# Fitting a minibinder to a STAS domain

The binder covers a mixed surface on a STAS domain-containing protein from Nonlabens: strands bearing hydrophobic and charged side chains, an adjoining helical patch and an acidic loop. It is a 94-residue minibinder that meets this surface with its third and fourth helices.

Target sequence: MALEIKNIEGVICLKGAVSSSHITEVVNFFKGLIAIESRVIVNFCDVTSNQKSLLREFIKLENNLTDDQEFLFYGATPADAVQLYKEINNPQNFYSIAA

Starting binder: SSPSSSSSAAEKILKKLEKLKEEIEEAREEENPEEIQEILEKLKELFEEVYKEEEESEKLRALKKIKKFAFENLPNEKDMIEVWKFFQMYLILQ

All structures and effects on binding described here are computed, not measured. Each step makes a few swaps in the incumbent, the best design so far, and is judged against it. Target residues are always labelled as such; all others belong to the binder.

## The strand face and its borders

Problem: What happens with E56→V in helix 3 and F87→M in helix 4?

Solution: The pair is expected to reduce affinity greatly. In the starting design, E56 rests against target R39 and F87 against target L72. The variant has no reliable placement on the target, so its contacts are unknown. Losing an acid beside arginine or a rigid ring against leucine could each matter.

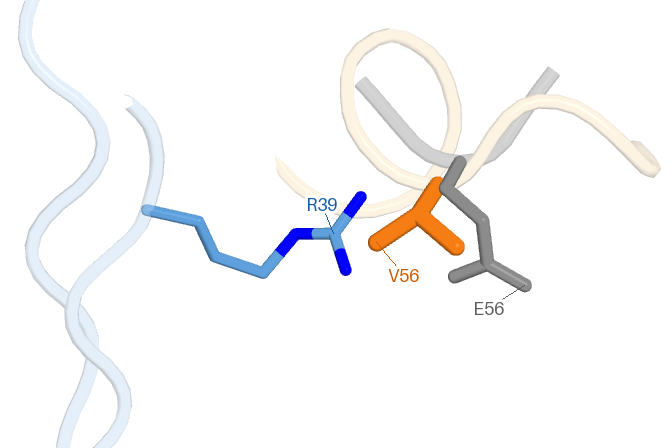
E56→V is overlaid on the earlier pose near target R39, with the old side chain gray, the new one orange and target residues blue. In every panel, a dashed line is a polar contact in that particular model; the description keeps to bonds found in a majority of the models.

Problem: How does the binder fare with L60→P in helix 3 and Q88→G in helix 4?

Solution: A large drop in affinity is expected, and the complex cannot be modelled with confidence. L60 normally lies against target R39, I41 and L72, while Q88 touches target Y74 and hydrogen-bonds to the backbone of target G75. Proline and glycine both tend to destabilize helices, so the damage may extend beyond those contacts.

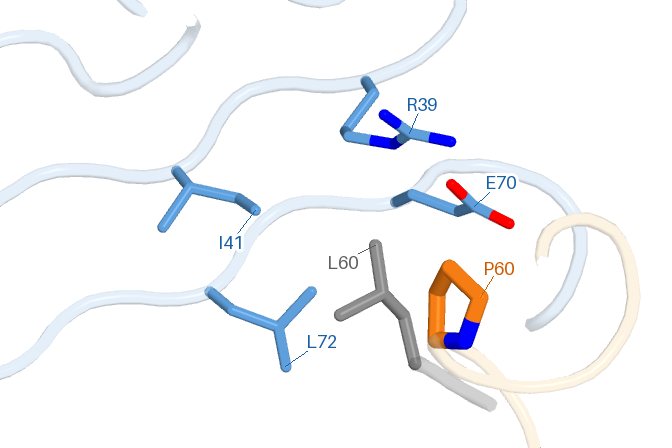
L60→P is overlaid on the earlier pose beside target R39, I41, E70 and L72.

Problem: What do three aromatic swaps, K64→Y, E77→W and L91→Y, do?

Solution: They are expected to reduce affinity sharply. K64 in helix 3 only grazes the target, but in helix 4, E77 forms a salt bridge with target K86 and L91 sits on target L72 and Y74. No dependable binding arrangement emerges. The missing charge pair or crowding by the rings may be responsible.

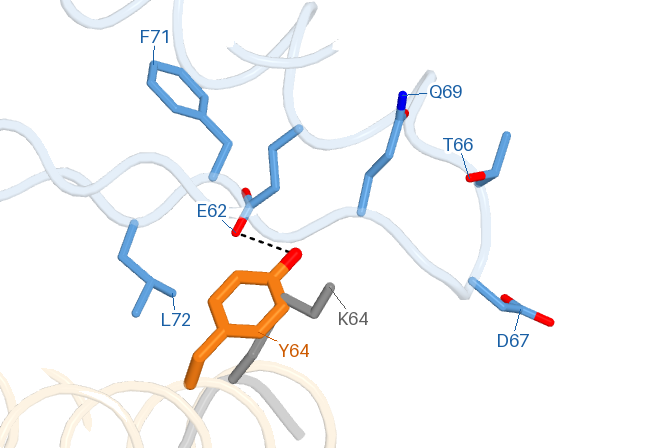
K64→Y is shown with target E62, T66, D67, Q69, F71 and L72.

## The helical patch and the acidic edge

Problem: Where do E77→D and W84→Y, both in helix 4, lead?

Solution: Together they are expected to enhance affinity, and the variant becomes the incumbent. D77 keeps the salt bridge to target K86 while letting go of target V82. Y84 retains tryptophan's contacts with target P78 and A81, but not those with target F73 and Y85. Both swaps preserve chemical character in a smaller side chain, though the contacts do not explain the gain.

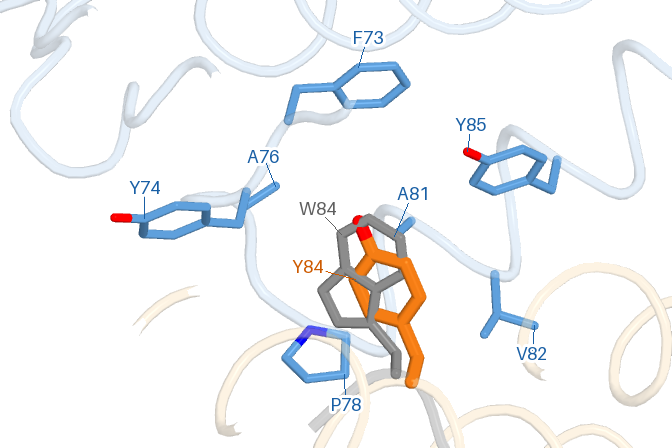
W84→Y is shown among target F73, P78, A81, V82 and Y85.

Problem: What follows from K64→R in helix 3 and I81→E in helix 4?

Solution: Affinity is expected to rise, so both swaps are carried forward. Where lysine made only glancing contact, R64 lies against target E62, L65 and E70 and forms a salt bridge with the last. E81 keeps isoleucine's contacts with target P78, A79 and V82, presumably through its nonpolar stem. The new charge pair may help, but neither swap is tested alone.

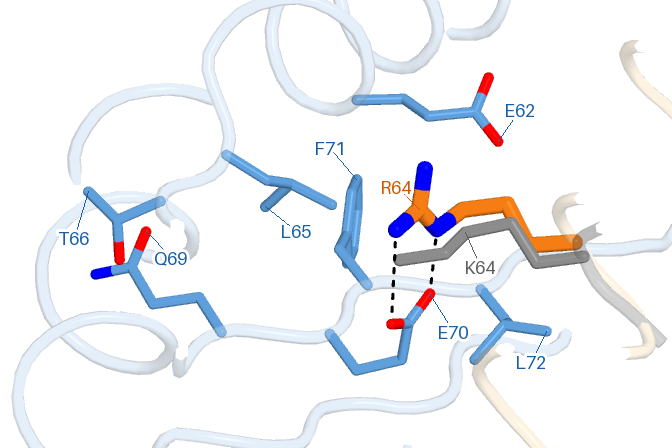
K64→R is shown with nearby target residues including E62, L65 and E70.

Problem: How do S57→A, K65→Y and F71→L, all in helix 3, affect binding?

Solution: This step is expected to enhance affinity, and all three swaps join the incumbent. A57 settles against target R39, which serine only brushed, and L71 takes over phenylalanine's contacts with target V82 and Y85. Position 65 has no stable contact just before or after the swap. Nearby, R64 trades target L65 for target L72. Alanine's preference for helices may contribute alongside the altered packing.

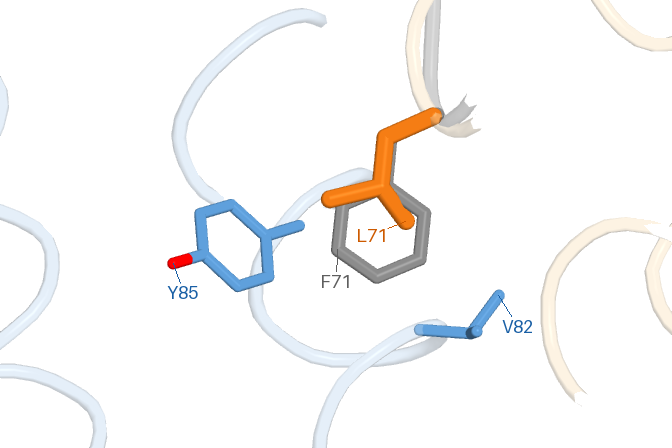
F71→L is shown against target V82 and Y85.

Problem: What is the effect of R28→K in helix 1 with E56→R in helix 3?

Solution: Expected affinity is about the same, and the incumbent stays. Position 28 does not engage the target with either side chain. E56 has no lasting contact by now, and R56 only skims target G10 and I41. Reversing a charge at such a loosely engaged position seems to matter little here, although R64 shifts toward target D67.

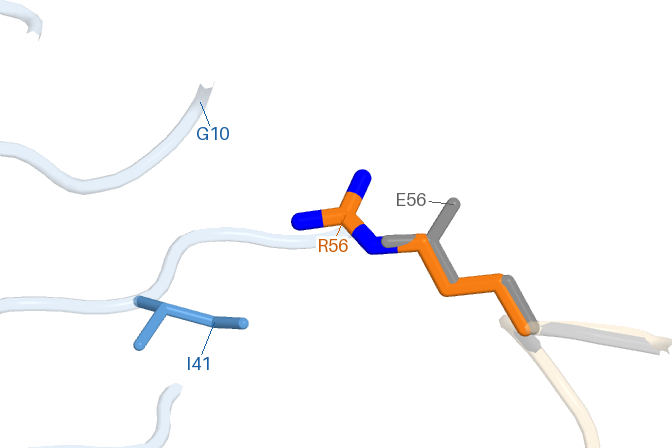
E56→R is shown near target G10 and I41.

Problem: What comes of R64→K together with Q94→V at the binder's C-terminus?

Solution: These swaps are expected to leave affinity essentially unchanged, and neither is kept. K64 preserves the salt bridge to target E70, adds one to target D67 and hydrogen-bonds to the backbone of target D67 and Q69. It gives up arginine's packing against target E62 and L72, perhaps an even trade. V94 scarcely reaches target I41.

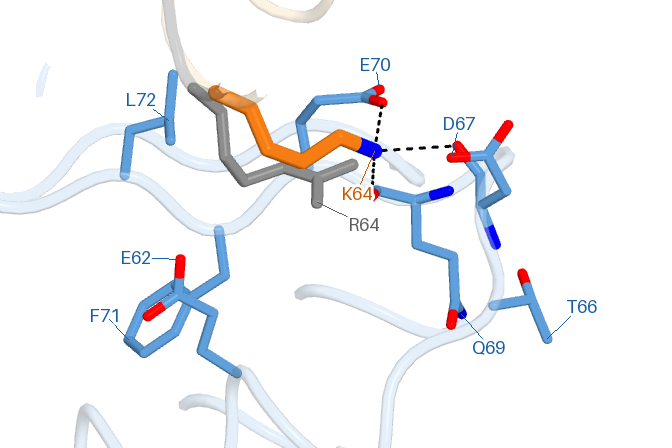
R64→K is shown with target E62, D67, Q69, E70 and L72.

## Hydrophobic contacts and flanking charges

Problem: How does the design respond to L60→N, L71→W and Q88→L?

Solution: Affinity is expected to fall steeply, and no trustworthy bound structure results. Asparagine puts a polar group where L60 covered target I41 and L72. Tryptophan may be too bulky against target V82 and Y85, although phenylalanine fitted there. Leucine cannot make Q88's side-chain hydrogen bond to target G75. Any of these could contribute.

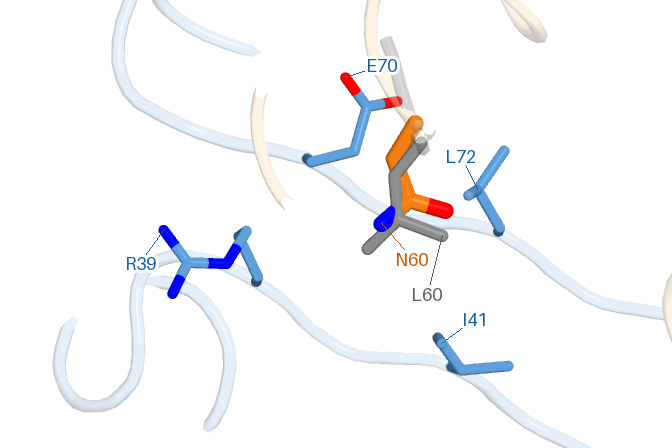
L60→N is overlaid on the earlier pose beside target R39, I41, E70 and L72.

Problem: What about A57→Q and K67→F in helix 3, with K85→R in helix 4?

Solution: The combination is expected to reduce affinity greatly. F67 still touches target Y85, but loses lysine's hydrogen bond to that residue and its salt bridge with target E62. Q57 contacts target E70 instead of target R39, and R85 leans more fully on target P78. The lost polar links at position 67 are a plausible cause, though not an isolated one.

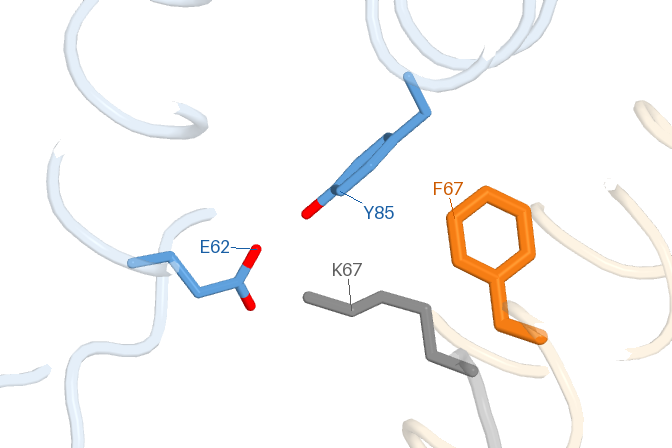
K67→F is shown with target E62 and Y85.

Problem: What results from L60→V, R64→K and Q88→A?

Solution: Much weaker binding is predicted. V60 touches target R39, E70 and L72 but no longer target I41, and A88 stays on target Y74 without the hydrogen bond to target G75. K64 keeps its salt bridge to target E70. Since lysine was tolerated there earlier, suspicion falls on the shortened side chains at 60 and 88.

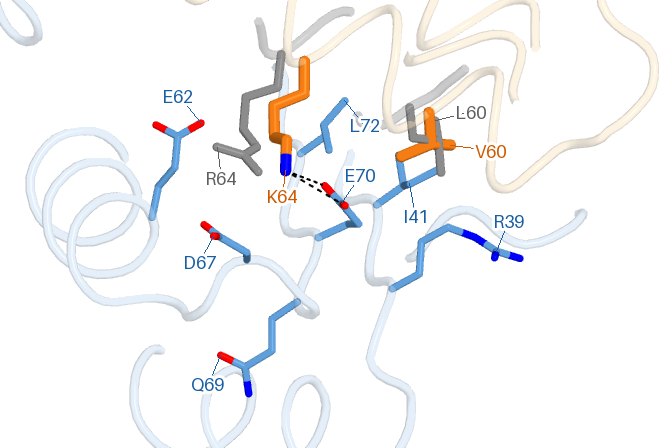
R64→K and L60→V are shown with target R39, I41, E62, D67, Q69, E70 and L72.

Problem: How do D77→Q and L91→I, toward opposite ends of helix 4, perform?

Solution: They are expected to reduce affinity. Neutral Q77 remains against target V82 but loses the salt bridge to target K86. I91 keeps target L72 and Y74 while losing target I41, perhaps because isoleucine branches closer to the backbone than leucine. K67's hydrogen bond to target Y85 also disappears.

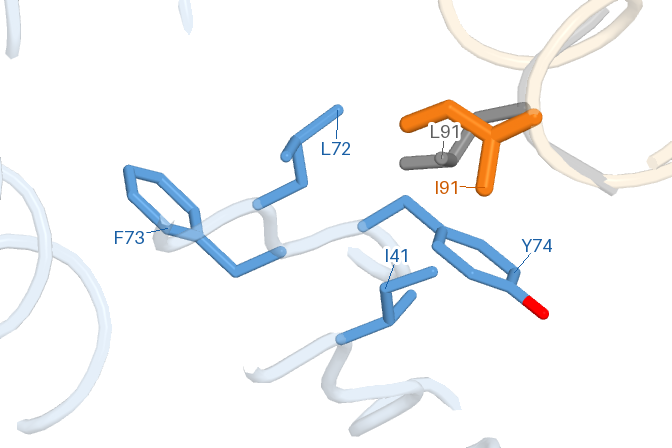
L91→I is shown against target I41, L72, F73 and Y74.

Problem: And if L91→I comes with D77→P and K85→R?

Solution: Reduced affinity is again expected, leaving the incumbent in place. P77 makes only faint contact with target V82 and K86, and I91 again misses target I41. R85 gains packing against target P78, apparently without compensating. This step and the previous one share both losses, so the salt bridge and the leucine cannot be weighed separately.

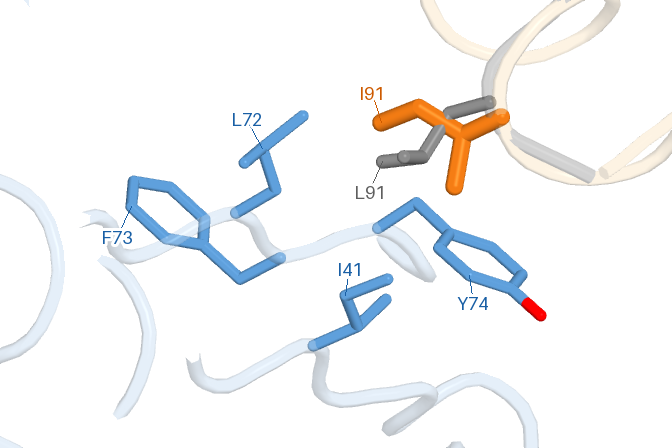
L91→I is shown in this variant beside target I41, L72, F73 and Y74.

## The loops and neighboring surfaces

Problem: What do S8→P, in the N-terminal loop, E56→R and R64→K do together?

Solution: They are expected to enhance affinity, giving a new incumbent. R56 hydrogen-bonds to the backbone of target G10. K64 pairs with target D67 and E70 and bonds to the backbone of target D67 and Q69, while Y65 gains a hydrogen bond to target D67. P8 has no stable target contact, and Q88 releases target Y74 and G75.

Both E56→R and R64→K appeared earlier in steps that made no clear difference. The gain may therefore come from combining them, from an indirect effect of proline, or from leaving out their earlier companions.

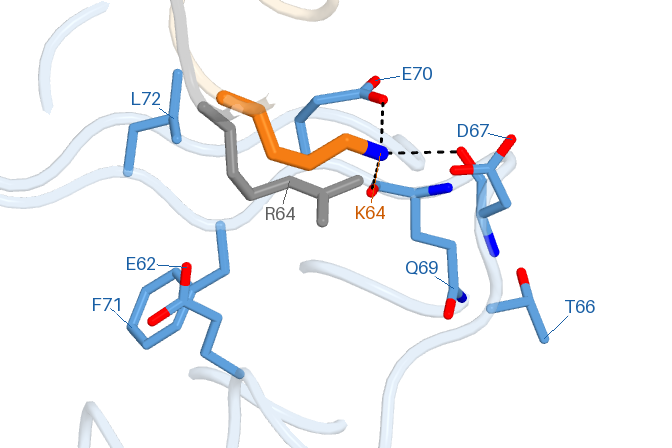
R64→K is shown among target E62, T66, D67, Q69, E70, F71 and L72.

Problem: What is the outcome of K67→H, L71→P and Q94→D?

Solution: A large reduction in affinity is expected. H67 maintains the hydrogen bond and packing with target Y85, but not the salt bridge to target E62, which F67 also lacked. P71 loses target V82 and may distort helix 3. D94 hardly reaches target I41, where glutamine rested, and the links from R56 to target G10 and K64 to target D67 vanish.

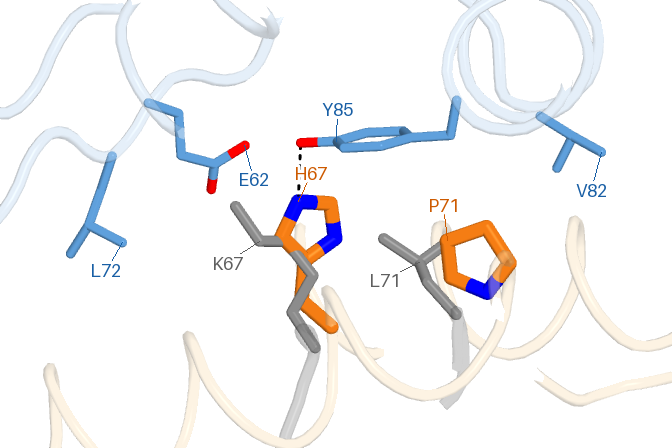
K67→H and L71→P are shown with target E62, L72, V82 and Y85.

Problem: How do R56→K and R61→Y in helix 3 work out alongside Y84→R?

Solution: This step is expected to reduce affinity severely, and the binder's placement becomes uncertain. In the incumbent, R56 bonds to target G10, R61 pairs with target E70 despite lying near the like-charged target R39, and Y84 covers target P78, A81 and Y85. Tyrosine at 61 cannot form that salt bridge, and arginine at 84 probably suits the largely nonpolar patch poorly.

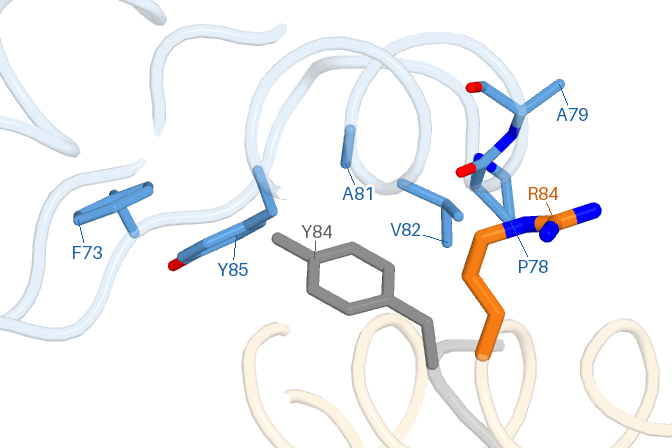
Y84→R is overlaid on the earlier pose among target F73, P78, A79, A81, V82 and Y85.

Problem: What changes with R56→N, R61→L and K85→I?

Solution: Expected affinity falls far below the incumbent's. N56 loses the bond to target G10, and L61 touches target E70 with no charge to pair with it. K64 also lets go of target D67. I85 gains contact with target P78 and Q88 returns to target Y74 and G75, but these gains seem not to offset the weakened polar network along helix 3.

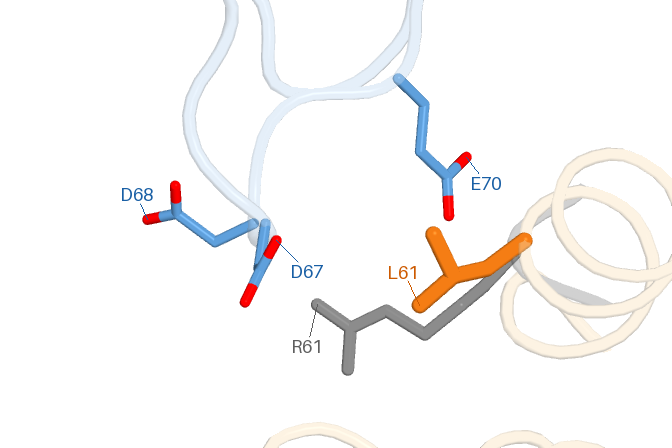
R61→L is shown near target D67, D68 and E70.

Problem: Where does pairing R56→A with L91→M leave the design?

Solution: The pair is expected to reduce affinity and is not kept. A56 makes no bond to target G10. M91 holds target L72 and Y74 but loses leucine's contacts with target I41 and F73, and K64 again parts from target D67. Both loop bonding and hydrophobic fit may contribute.

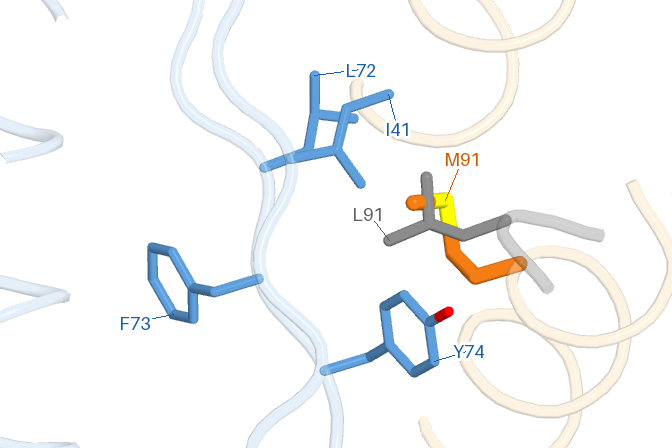
L91→M is shown against target I41, L72, F73 and Y74.

## The whole interface

The best design overall is the incumbent formed by S8→P, E56→R and R64→K, and it is expected to bind far more tightly than the start. It carries S8→P, E56→R, S57→A, K65→Y, F71→L, E77→D, I81→E and W84→Y, with position 64 back at its original lysine.

Final binder: SSPSSSSPAAEKILKKLEKLKEEIEEAREEENPEEIQEILEKLKELFEEVYKEEERAEKLRALKYIKKFALENLPNDKDMEEVYKFFQMYLILQ

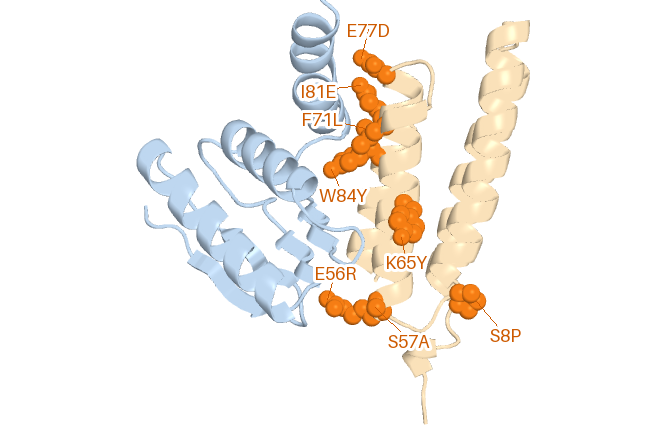
The final complex is shown with the target pale blue, the binder pale orange and side chains that differ from the start as orange spheres.

Because swaps always came in groups, preferences at single positions are inferences. On the target's strands, the predictions favor hydrophobic cover: L60 and L91 each reach target I41 and L72, supported by F87 on target L72 and I92 on target Y74. On the helical patch, they favor L71 and M80 against target V82, and an aromatic Y84 over target P78, A81 and Y85.

Around this center, the predictions favor complementary charges: R61 and a basic residue at 64 for target E70, K67 for target E62, and an acid at 77 for target K86. Hydrogen bonds complete the rim, from R56 to target G10, Y65 to target D67 and Q88 to the target backbone, at A76 in the final model.

They disfavor combinations that put proline or glycine into the contacting helices, replace the leucines at 60 or 91, put a charge at 84, or remove the charges at 61, 67 or 77.